# Nanobody recognition of a YokE-like PH domain

The target was a YokE-like PH domain-containing protein from Enterococcus, possibly a single domain of it.

Target sequence: MKWIVKKDDLESYRAKFHGKLAGYAEEAKMIALPTPKYFIVVVDEEKIHLIQLDLQFHEKGMQTIMIHEITKLQLGGVVNKKVQIQTPSTTVKLMIKPLAIGIKEEQKALIDRFTRMSR

Starting nanobody, numbered sequentially along the chain: DVQLVESGGGLVQAGGSLRLSCAASGFTFPIIDSYWGRQAPGKGREWVSGIDEETGDTAYASSVKGRFTISRDNAKNTLYLQMNNLKPEDTALYYCAKEVWDGDDIVDYWGQGTQVTVSS

Computed backbone of the complex, before any changes:
Amino acid sequence: MKWIVKKDDLESYRAKFHGKLAGYAEEAKMIALPTPKYFIVVVDEEKIHLIQLDLQFHEKGMQTIMIHEITKLQLGGVVNKKVQIQTPSTTVKLMIKPLAIGIKEEQKALIDRFTRMSR
Amino acid sequence: DVQLVESGGGLVQAGGSLRLSCAASGFTFPIIDSYWGRQAPGKGREWVSGIDEETGDTAYASSVKGRFTISRDNAKNTLYLQMNNLKPEDTALYYCAKEVWDGDDIVDYWGQGTQVTVSS
């Protein structure tokens, strides 16, 4: 793979969006498709930013979820974490790999943050 | 009717091997993962090993890594746990489980378990 998300990439986005933490996620899919969506995820006390990236690490778009608008947040997956986030207007399903090379601490922090939100 | 049926447990001497099987039937939900857990006498349940059904990635509890191997036969709808170099502390009721997408919910289903007893 020519492209790998690095700790410095996560820190750059965390600072840019004034977040508490940042991690990497992919769109969770029930059926394998050729090109899943890739995200840098930045979380603060009020918002979740999903910054979509292409394979060349260029931004393709951004979605912001206000935490107070979340009606349900559920975690699953015993190997790779699956996160479903529902608001009145949207549903987002993410997969977070806890053992992503070079960013394991950031991935753990992201998973722990979502775990606290599911309560 | 969702059903998970474990088999392959028994009595084995320390250092021995067992292979557990879990036959699944009646699942119409998209499956997130399949996994093995265990419960030792006087202890809570602990996770042992799992497979992510989308990616095929596997993971193991540190206490079993290098000794146990999880696998699946998709054609037979069967989950396996190969347990090698068994120790007395591996004595437990072993159960298989599947976590599924049930619409907007994540739901777990468990089998009744199969007993593994490791003598010293």
């Amino acid at each position: 793979m020519k492209w790998i998300v690095k700790k410095d990439d996560l820190e750059s986005y965390r600072a840019k969006f004034h977040g508490k933490l940042a991690g990497y996620a992919e769109e969770a899919k029930m059926i394998a498709l050729p090109t899943p969506k890739y995200f840098i995820v930045v979380v603060d006390e009020e918002k979740i930013h999903l910054i979509q990236l292409d394979l060349q690490f260029h931004e393709k778009g951004m979605q912001t979820i206000m935490i107070h608008e979340i009606t349900k947040l559920q975690l699953g997956g015993v190997v790779n974490k699956k996160v479903q986030i529902q608001t009145p207007s949207t549903t987002v399903k993410l997969m977070i790999k806890p053992l992503a090379i070079g960013i394991k601490e950031e991935q753990k922090a992201l998973i722990d943050r979502f775990t606290r939100m599911s309560r | 009717d969702v059903q998970l049926v474990e088999s392959g447990g028994g009595l084995v001497q320390a250092g021995g091997s067992l292979r557990l099987s879990c036959a699944a039937s009646g699942f119409t939900f998209p499956i997130i993962d399949s996994y093995w857990g265990r419960q030792a006498p006087g202890k809570g349940r602990e996770w042992v090993s799992g497979i992510d059904e989308e990616t095929g990635d596997t993971a193991y509890a540190s206490s079993v890594k290098g000794r146990f191997t999880i696998s699946r036969d998709n054609a037979k709808n069967t989950l396996y746990l190969q347990m090698n170099n068994l120790k007395p502390e591996d004595t437990a009721l072993y159960y298989c489980a599947k976590e599924v997408w049930d619409g907007d919910d994540i739901v777990d289903y468990w089998g009744q378990g199969t007993q593994v007893t490791v003598s010293s």

All structures and binding outcomes described here were predicted by computation, and none was measured.

## CDR2 and the loop around target Asn80

The first design made the substitution Thr55Arg in the binder's CDR2, where threonine hydrogen-bonded to target Asn80 and lay against target Met95. Predicted affinity was essentially unchanged, and the starting nanobody remained the current lead. Arginine kept the Met95 contact but traded the Asn80 bond for a salt bridge to target Glu26 and a hydrogen bond to the backbone of target Glu27, while binder Glu54 met target Met30. Gains and losses may have cancelled.

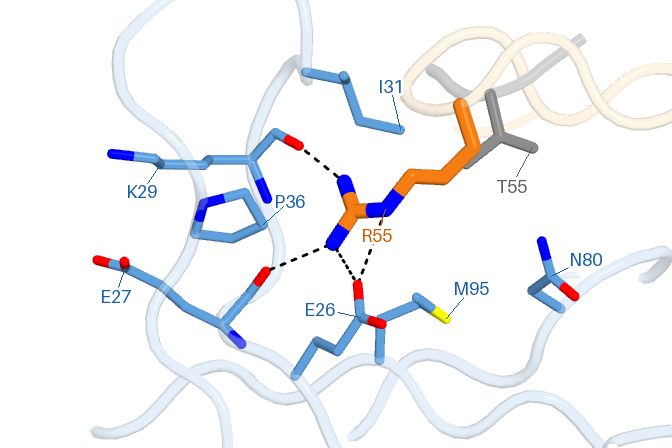
Thr55Arg near target Glu26, Glu27, Asn80 and Met95, with the old side chain gray, the new one orange and target residues blue. These views use one predicted model apiece and draw its polar contacts as dashes; the text goes by what most predictions agree on, which may be fewer bonds.

Ala59Trp replaced a methyl group that rested on target Val79. The design was far less likely to bind, by the model. No reliable pose emerged, possibly because the indole ring needed more room than this spot offered.

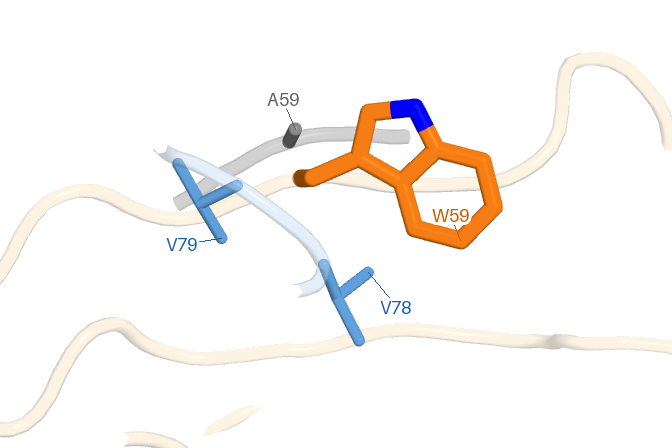
Ala59Trp beside target Val78 and Val79.

## CDR1 and CDR3 along the target's strands and loops

Pro30Met changed a CDR1 proline that contacted target Met30. The modelled interaction stayed about as strong, and proline was retained. The new methionine touched the same residue, so its longer nonpolar chain apparently added little.

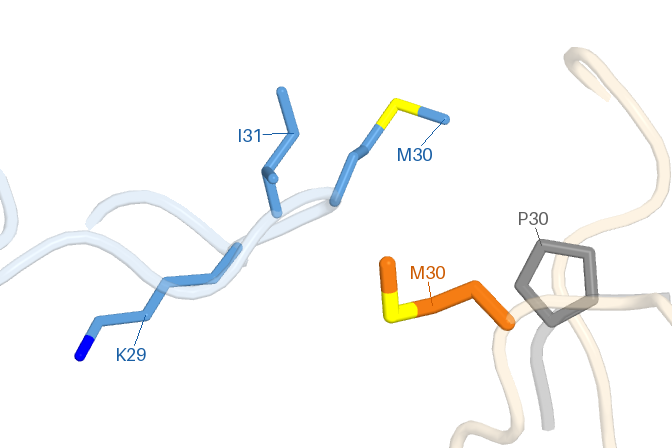
Binder Pro30Met with target Lys29, Met30 and Ile31.

Asp102Arg reversed the charge of a CDR3 residue that had no persistent contact with the target. It was expected neither to help nor to hurt, and was set aside. Binder Asp104 gained a backbone hydrogen bond to target Gln86, but the arginine found no steady partner, which probably explained the indifference to charge.

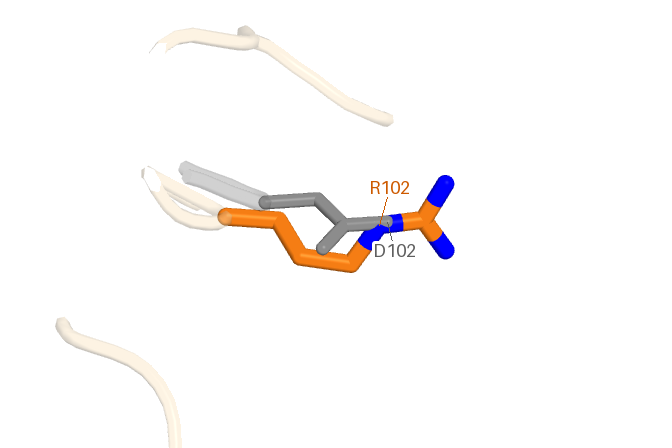
Asp102Arg, with no target residue near enough to be drawn.

Asp104Gln neutralized a CDR3 side chain that hydrogen-bonded to target Gln86. Predicted affinity held level, leaving the current lead in place. The glutamine instead made a backbone hydrogen bond to target Lys72, and binder Glu54 gained a salt bridge to target Lys82, perhaps an even exchange.

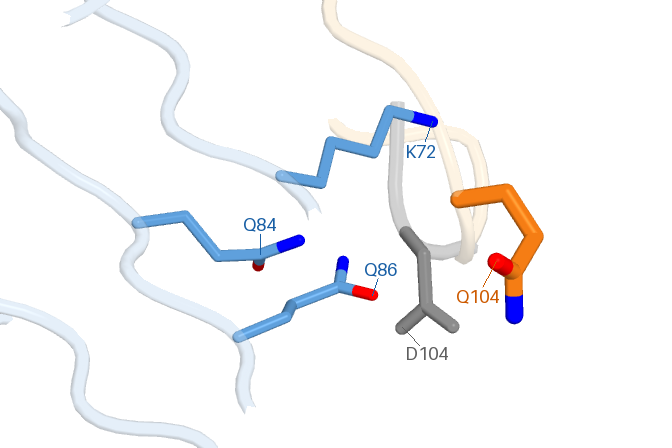
Asp104Gln with target Lys72, Gln84 and Gln86.

Trp101Phe shrank the CDR3 aromatic ring that lay against target Met30, Lys82, Gln84 and Lys93. This was predicted to destabilize the complex, and tryptophan stayed. The variant could not be placed with confidence, but phenylalanine plausibly covered those long side chains less fully than the broad indole had.

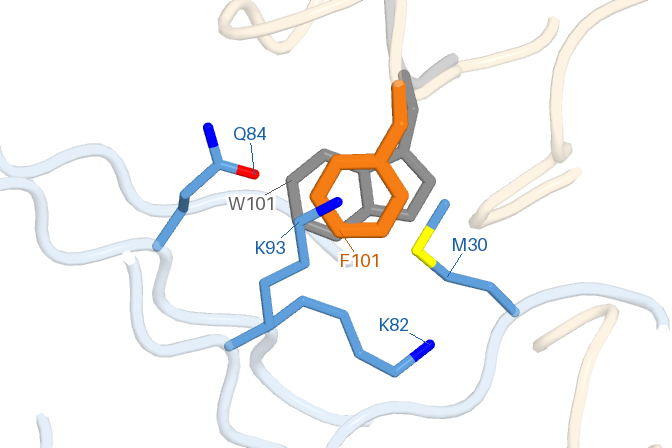
Trp101Phe among target Met30, Lys82, Gln84 and Lys93.

Tyr35Phe removed the hydroxyl from a CDR1 ring that touched target Val78. By the model, the design was about as likely to bind as the current lead, and it was not adopted. Phenylalanine preserved the contact, suggesting that the hydroxyl contributed little.

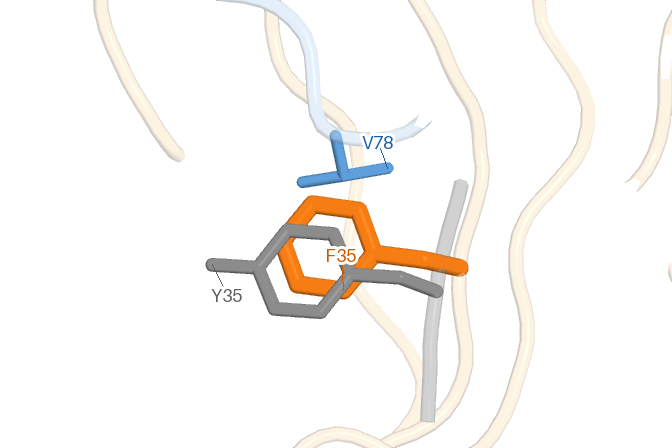
Tyr35Phe next to target Val78.

Ile106His altered a CDR3 residue that made a backbone hydrogen bond to target Gln74 and lay along the strand formed by Gln74, Leu75 and Gly76. Predicted affinity fell sharply, and no dependable pose was found. Glycine leaves a strand's backbone exposed, and an aliphatic side chain may have covered that surface better than a polar ring could.

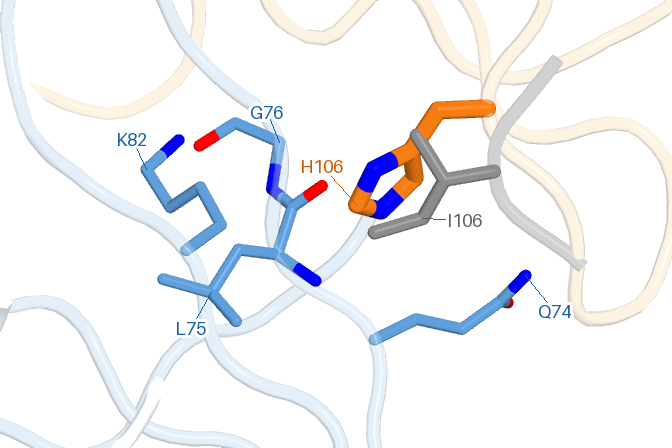
Ile106His with target Gln74, Leu75, Gly76 and Lys82.

## The surface from target Gln74 to Lys82

Thr58Ile exchanged a CDR2 threonine that only grazed target Val79 for a nonpolar residue with similar branching. It was predicted to stabilize the complex, and this design became the current lead. Isoleucine also just grazed Val79, while binder Asp104 gained contact with target Lys93. The local contacts did not explain the improvement.

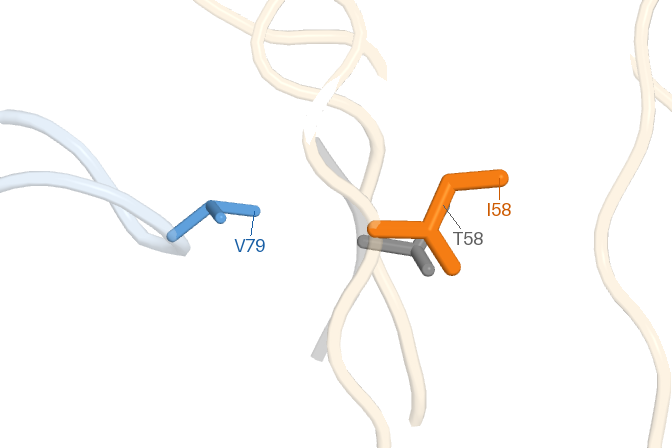
Thr58Ile near target Val79.

With Thr58Ile carried forward, Ile32Thr changed a CDR1 residue that leaned on target Lys82. The modelled interaction was about the same, and isoleucine was kept. Threonine scarcely reached Lys82, but binder Asp33 formed a salt bridge with that lysine, which may have compensated.

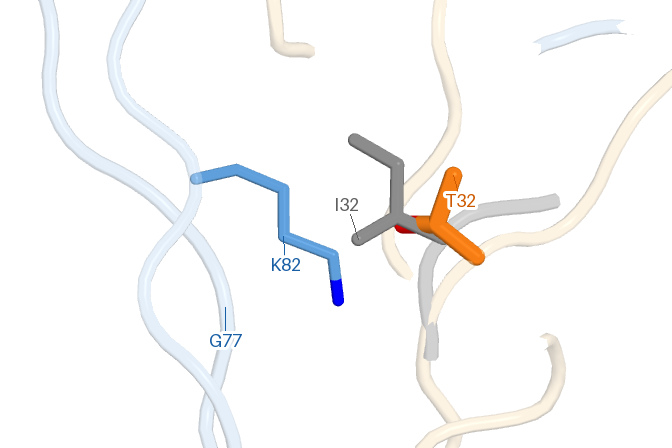
Ile32Thr with target Gly77 and Lys82.

Asp52Ile replaced a CDR2 aspartate that sat against target Val79 and Asn80, hydrogen-bonded to Asn80 and formed a salt bridge with target Lys82. The substitution was expected to hurt badly. It gave no trustworthy pose, and the likely cost was that a hydrocarbon side chain could make neither polar interaction.

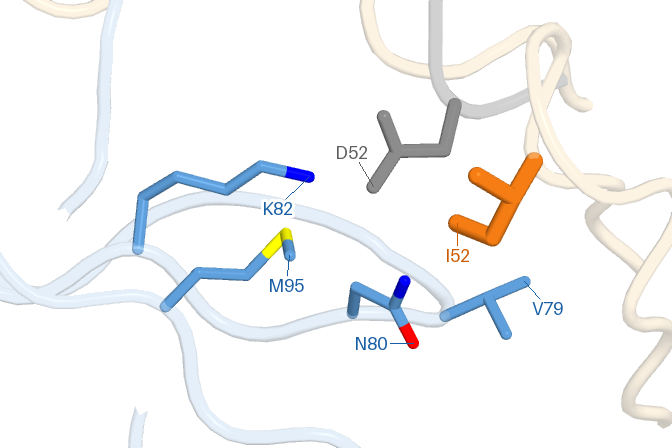
Asp52Ile with target Val79, Asn80, Lys82 and Met95.

Ile106Gln put a flexible amide where the current lead's isoleucine touched target Gln74 and Gly76. The modelled interaction got weaker, and the design was dropped. The backbone hydrogen bond to Gln74 survived, but the packing did not. Binder Asp33 also lost target Gly77, and binder Trp101 and Gly103 lost target Lys93, although binder Asp104 gained contact with target Gln86. Isoleucine's nonpolar packing may thus have helped seat the surrounding loops.

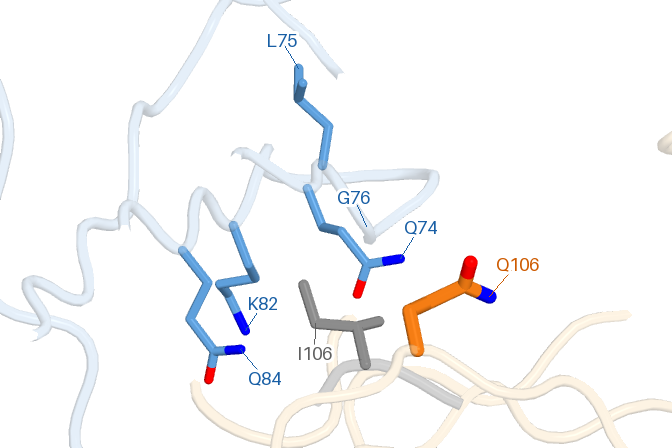
Ile106Gln with target Gln74, Leu75 and Gly76.

Asp52Tyr placed an aromatic ring at the site of the carboxylate that engaged target Asn80 and Lys82. Predicted affinity dropped steeply, and the binding geometry was uncertain. Tyrosine could offer a hydrogen bond, but it lacked the charge and was probably too bulky.

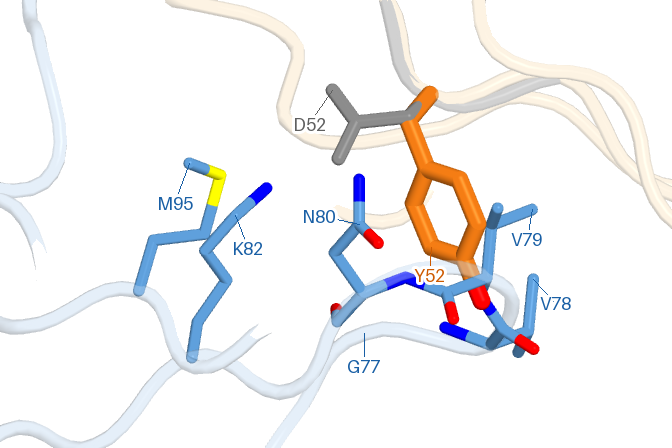
Asp52Tyr, with the variant laid onto the earlier design's pose, near target Val79, Asn80, Lys82 and Met95.

Ile106Asp introduced a negative charge where isoleucine covered target Gln74 and Gly76. By the model, binding became much less likely, and no pose was convincing. Besides giving up the nonpolar contact, a carboxylate would presumably have been costly to strip of water against this strand.

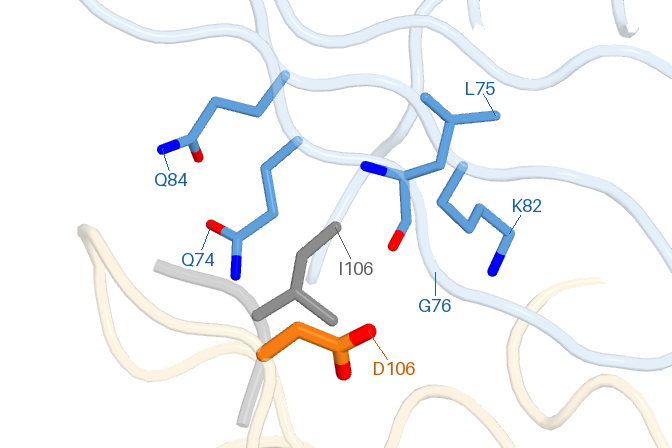
Ile106Asp with target Gln74, Leu75, Gly76, Lys82 and Gln84.

Asp52Thr kept a small polar side chain opposite target Asn80 and Lys82 but removed the charge. It was predicted to destabilize the complex severely, so aspartate stayed. Again the binder could not be placed reliably. Since nonpolar, aromatic and small polar replacements fared alike, loss of the carboxylate was the simplest common explanation.

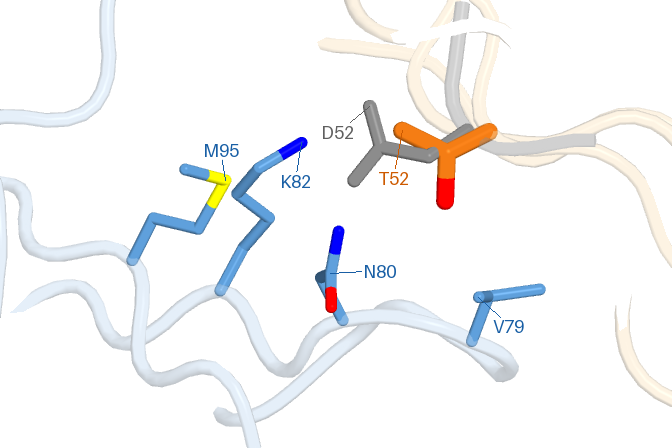
Asp52Thr with target Val79, Asn80, Lys82 and Met95.

## CDR1 opposite the target's loops

Pro30Ser put a small polar residue in place of the proline that contacted target Met30. Predicted affinity rose, and Pro30Ser + Thr58Ile became the current lead. Serine only brushed target Lys29, so direct contacts did not account for the gain. Because methionine had made no difference here, serine's size or polarity may have mattered more than the removal of proline.

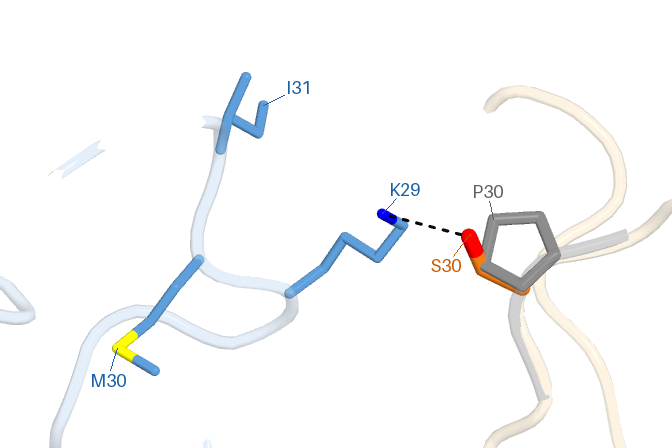
Binder Pro30Ser with target Lys29, Met30 and Ile31.

Asp33Glu lengthened an acidic side chain that touched target Gly77 and Val78 and hydrogen-bonded to the Val78 backbone. The modelled interaction got stronger, making Pro30Ser + Asp33Glu + Thr58Ile the current lead. Glutamate kept those contacts and also reached target Val79, touching it and hydrogen-bonding to its backbone, while binder Tyr35 lost contact with Val78. The extra methylene probably brought the carboxylate within better reach of the loop's backbone NH groups.

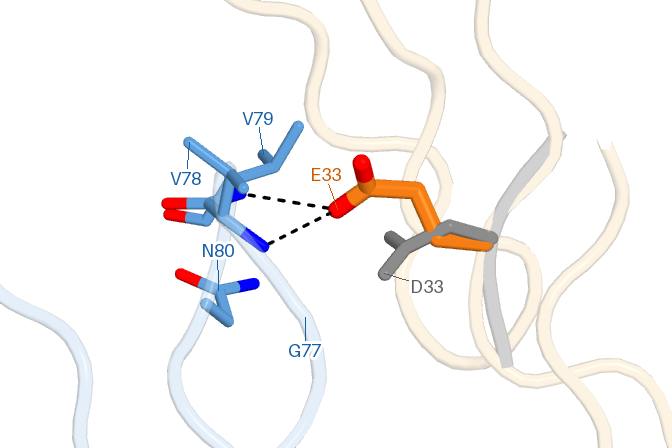
Asp33Glu along target Gly77, Val78, Val79 and Asn80.

Ile32Gly deleted a side chain that, in the current lead, only skimmed target Gly77 and Lys82. It was expected to hurt greatly and was not kept. Glycine made no lasting contact, and binder Asp104 lost its packing and salt bridge with target Lys93, although binder Ile31 gained contact with target Met30. As threonine had been tolerated, a branched side chain may have supported the shape of CDR1, which glycine would have loosened.

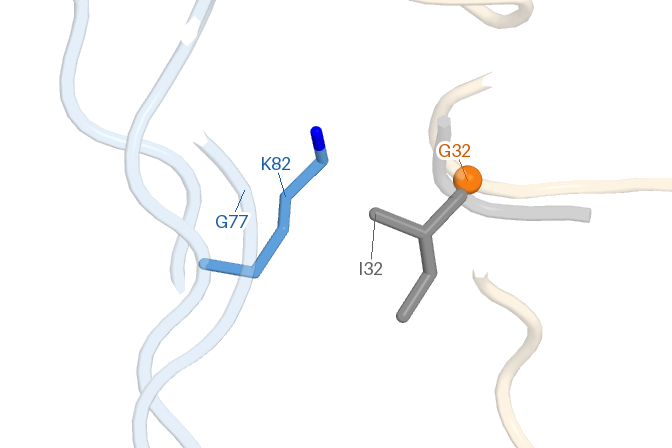
Ile32Gly with target Gly77 and Lys82.

## CDR3 at the strand around target Leu75

Ile106Asn set a short amide in place of the isoleucine that lay on target Gln74, Leu75 and Gly76 and made a backbone hydrogen bond to Gln74. Predicted affinity fell far below that of the current lead. Asparagine held no steady contact, binder Trp101 lost target Gln84, and binder Asp104 lost its hold on target Lys93. Like the other polar replacements here, it seemed unable to reproduce the aliphatic packing.

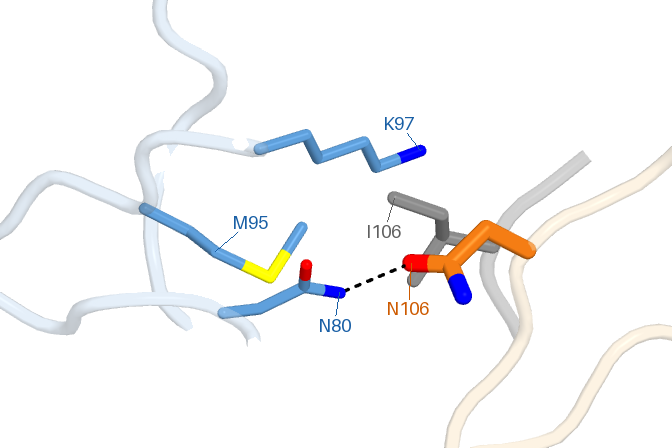
Ile106Asn, with the old binder laid onto the new pose, near target Asn80, Met95 and Lys97.

## The interface as a whole

The best design was Pro30Ser + Asp33Glu + Thr58Ile. By the model it was far more likely to bind than the starting nanobody, and its interface was predicted with moderate confidence.

Final sequence: DVQLVESGGGLVQAGGSLRLSCAASGFTFSIIESYWGRQAPGKGREWVSGIDEETGDIAYASSVKGRFTISRDNAKNTLYLQMNNLKPEDTALYYCAKEVWDGDDIVDYWGQGTQVTVSS

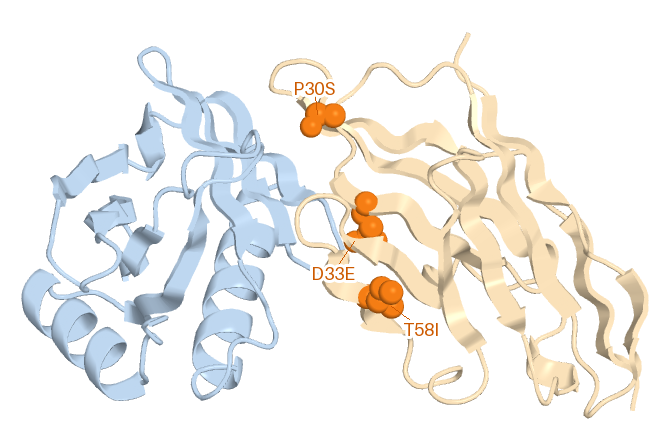
The final complex, with the target pale blue, the binder pale orange and the side chains of Pro30Ser + Asp33Glu + Thr58Ile as orange spheres.

The predictions favored a binder with two carboxylates at the target's Gly77 to Lys82 segment: Glu33, long enough to reach the backbone of target Val78 and Val79, and Asp52, paired with target Asn80 and Lys82. On the target's strands they favored two packing residues from CDR3, the broad aromatic Trp101 and the aliphatic Ile106. They also preferred a small residue at binder position 59, a branched one at 32 and, for reasons the contacts left unclear, serine at 30 and isoleucine at 58. Binder Trp47, Asp57, Glu99 and Asp105 made contacts in both the starting and final models, but their importance was untested.

The substitutions tried at binder positions 35, 55, 102 and 104 made little predicted difference. The changes to avoid, by the model, were removing the charge at 52, putting a polar or charged residue at 106, shrinking the ring at 101, adding a bulky ring at 59 and placing glycine at 32.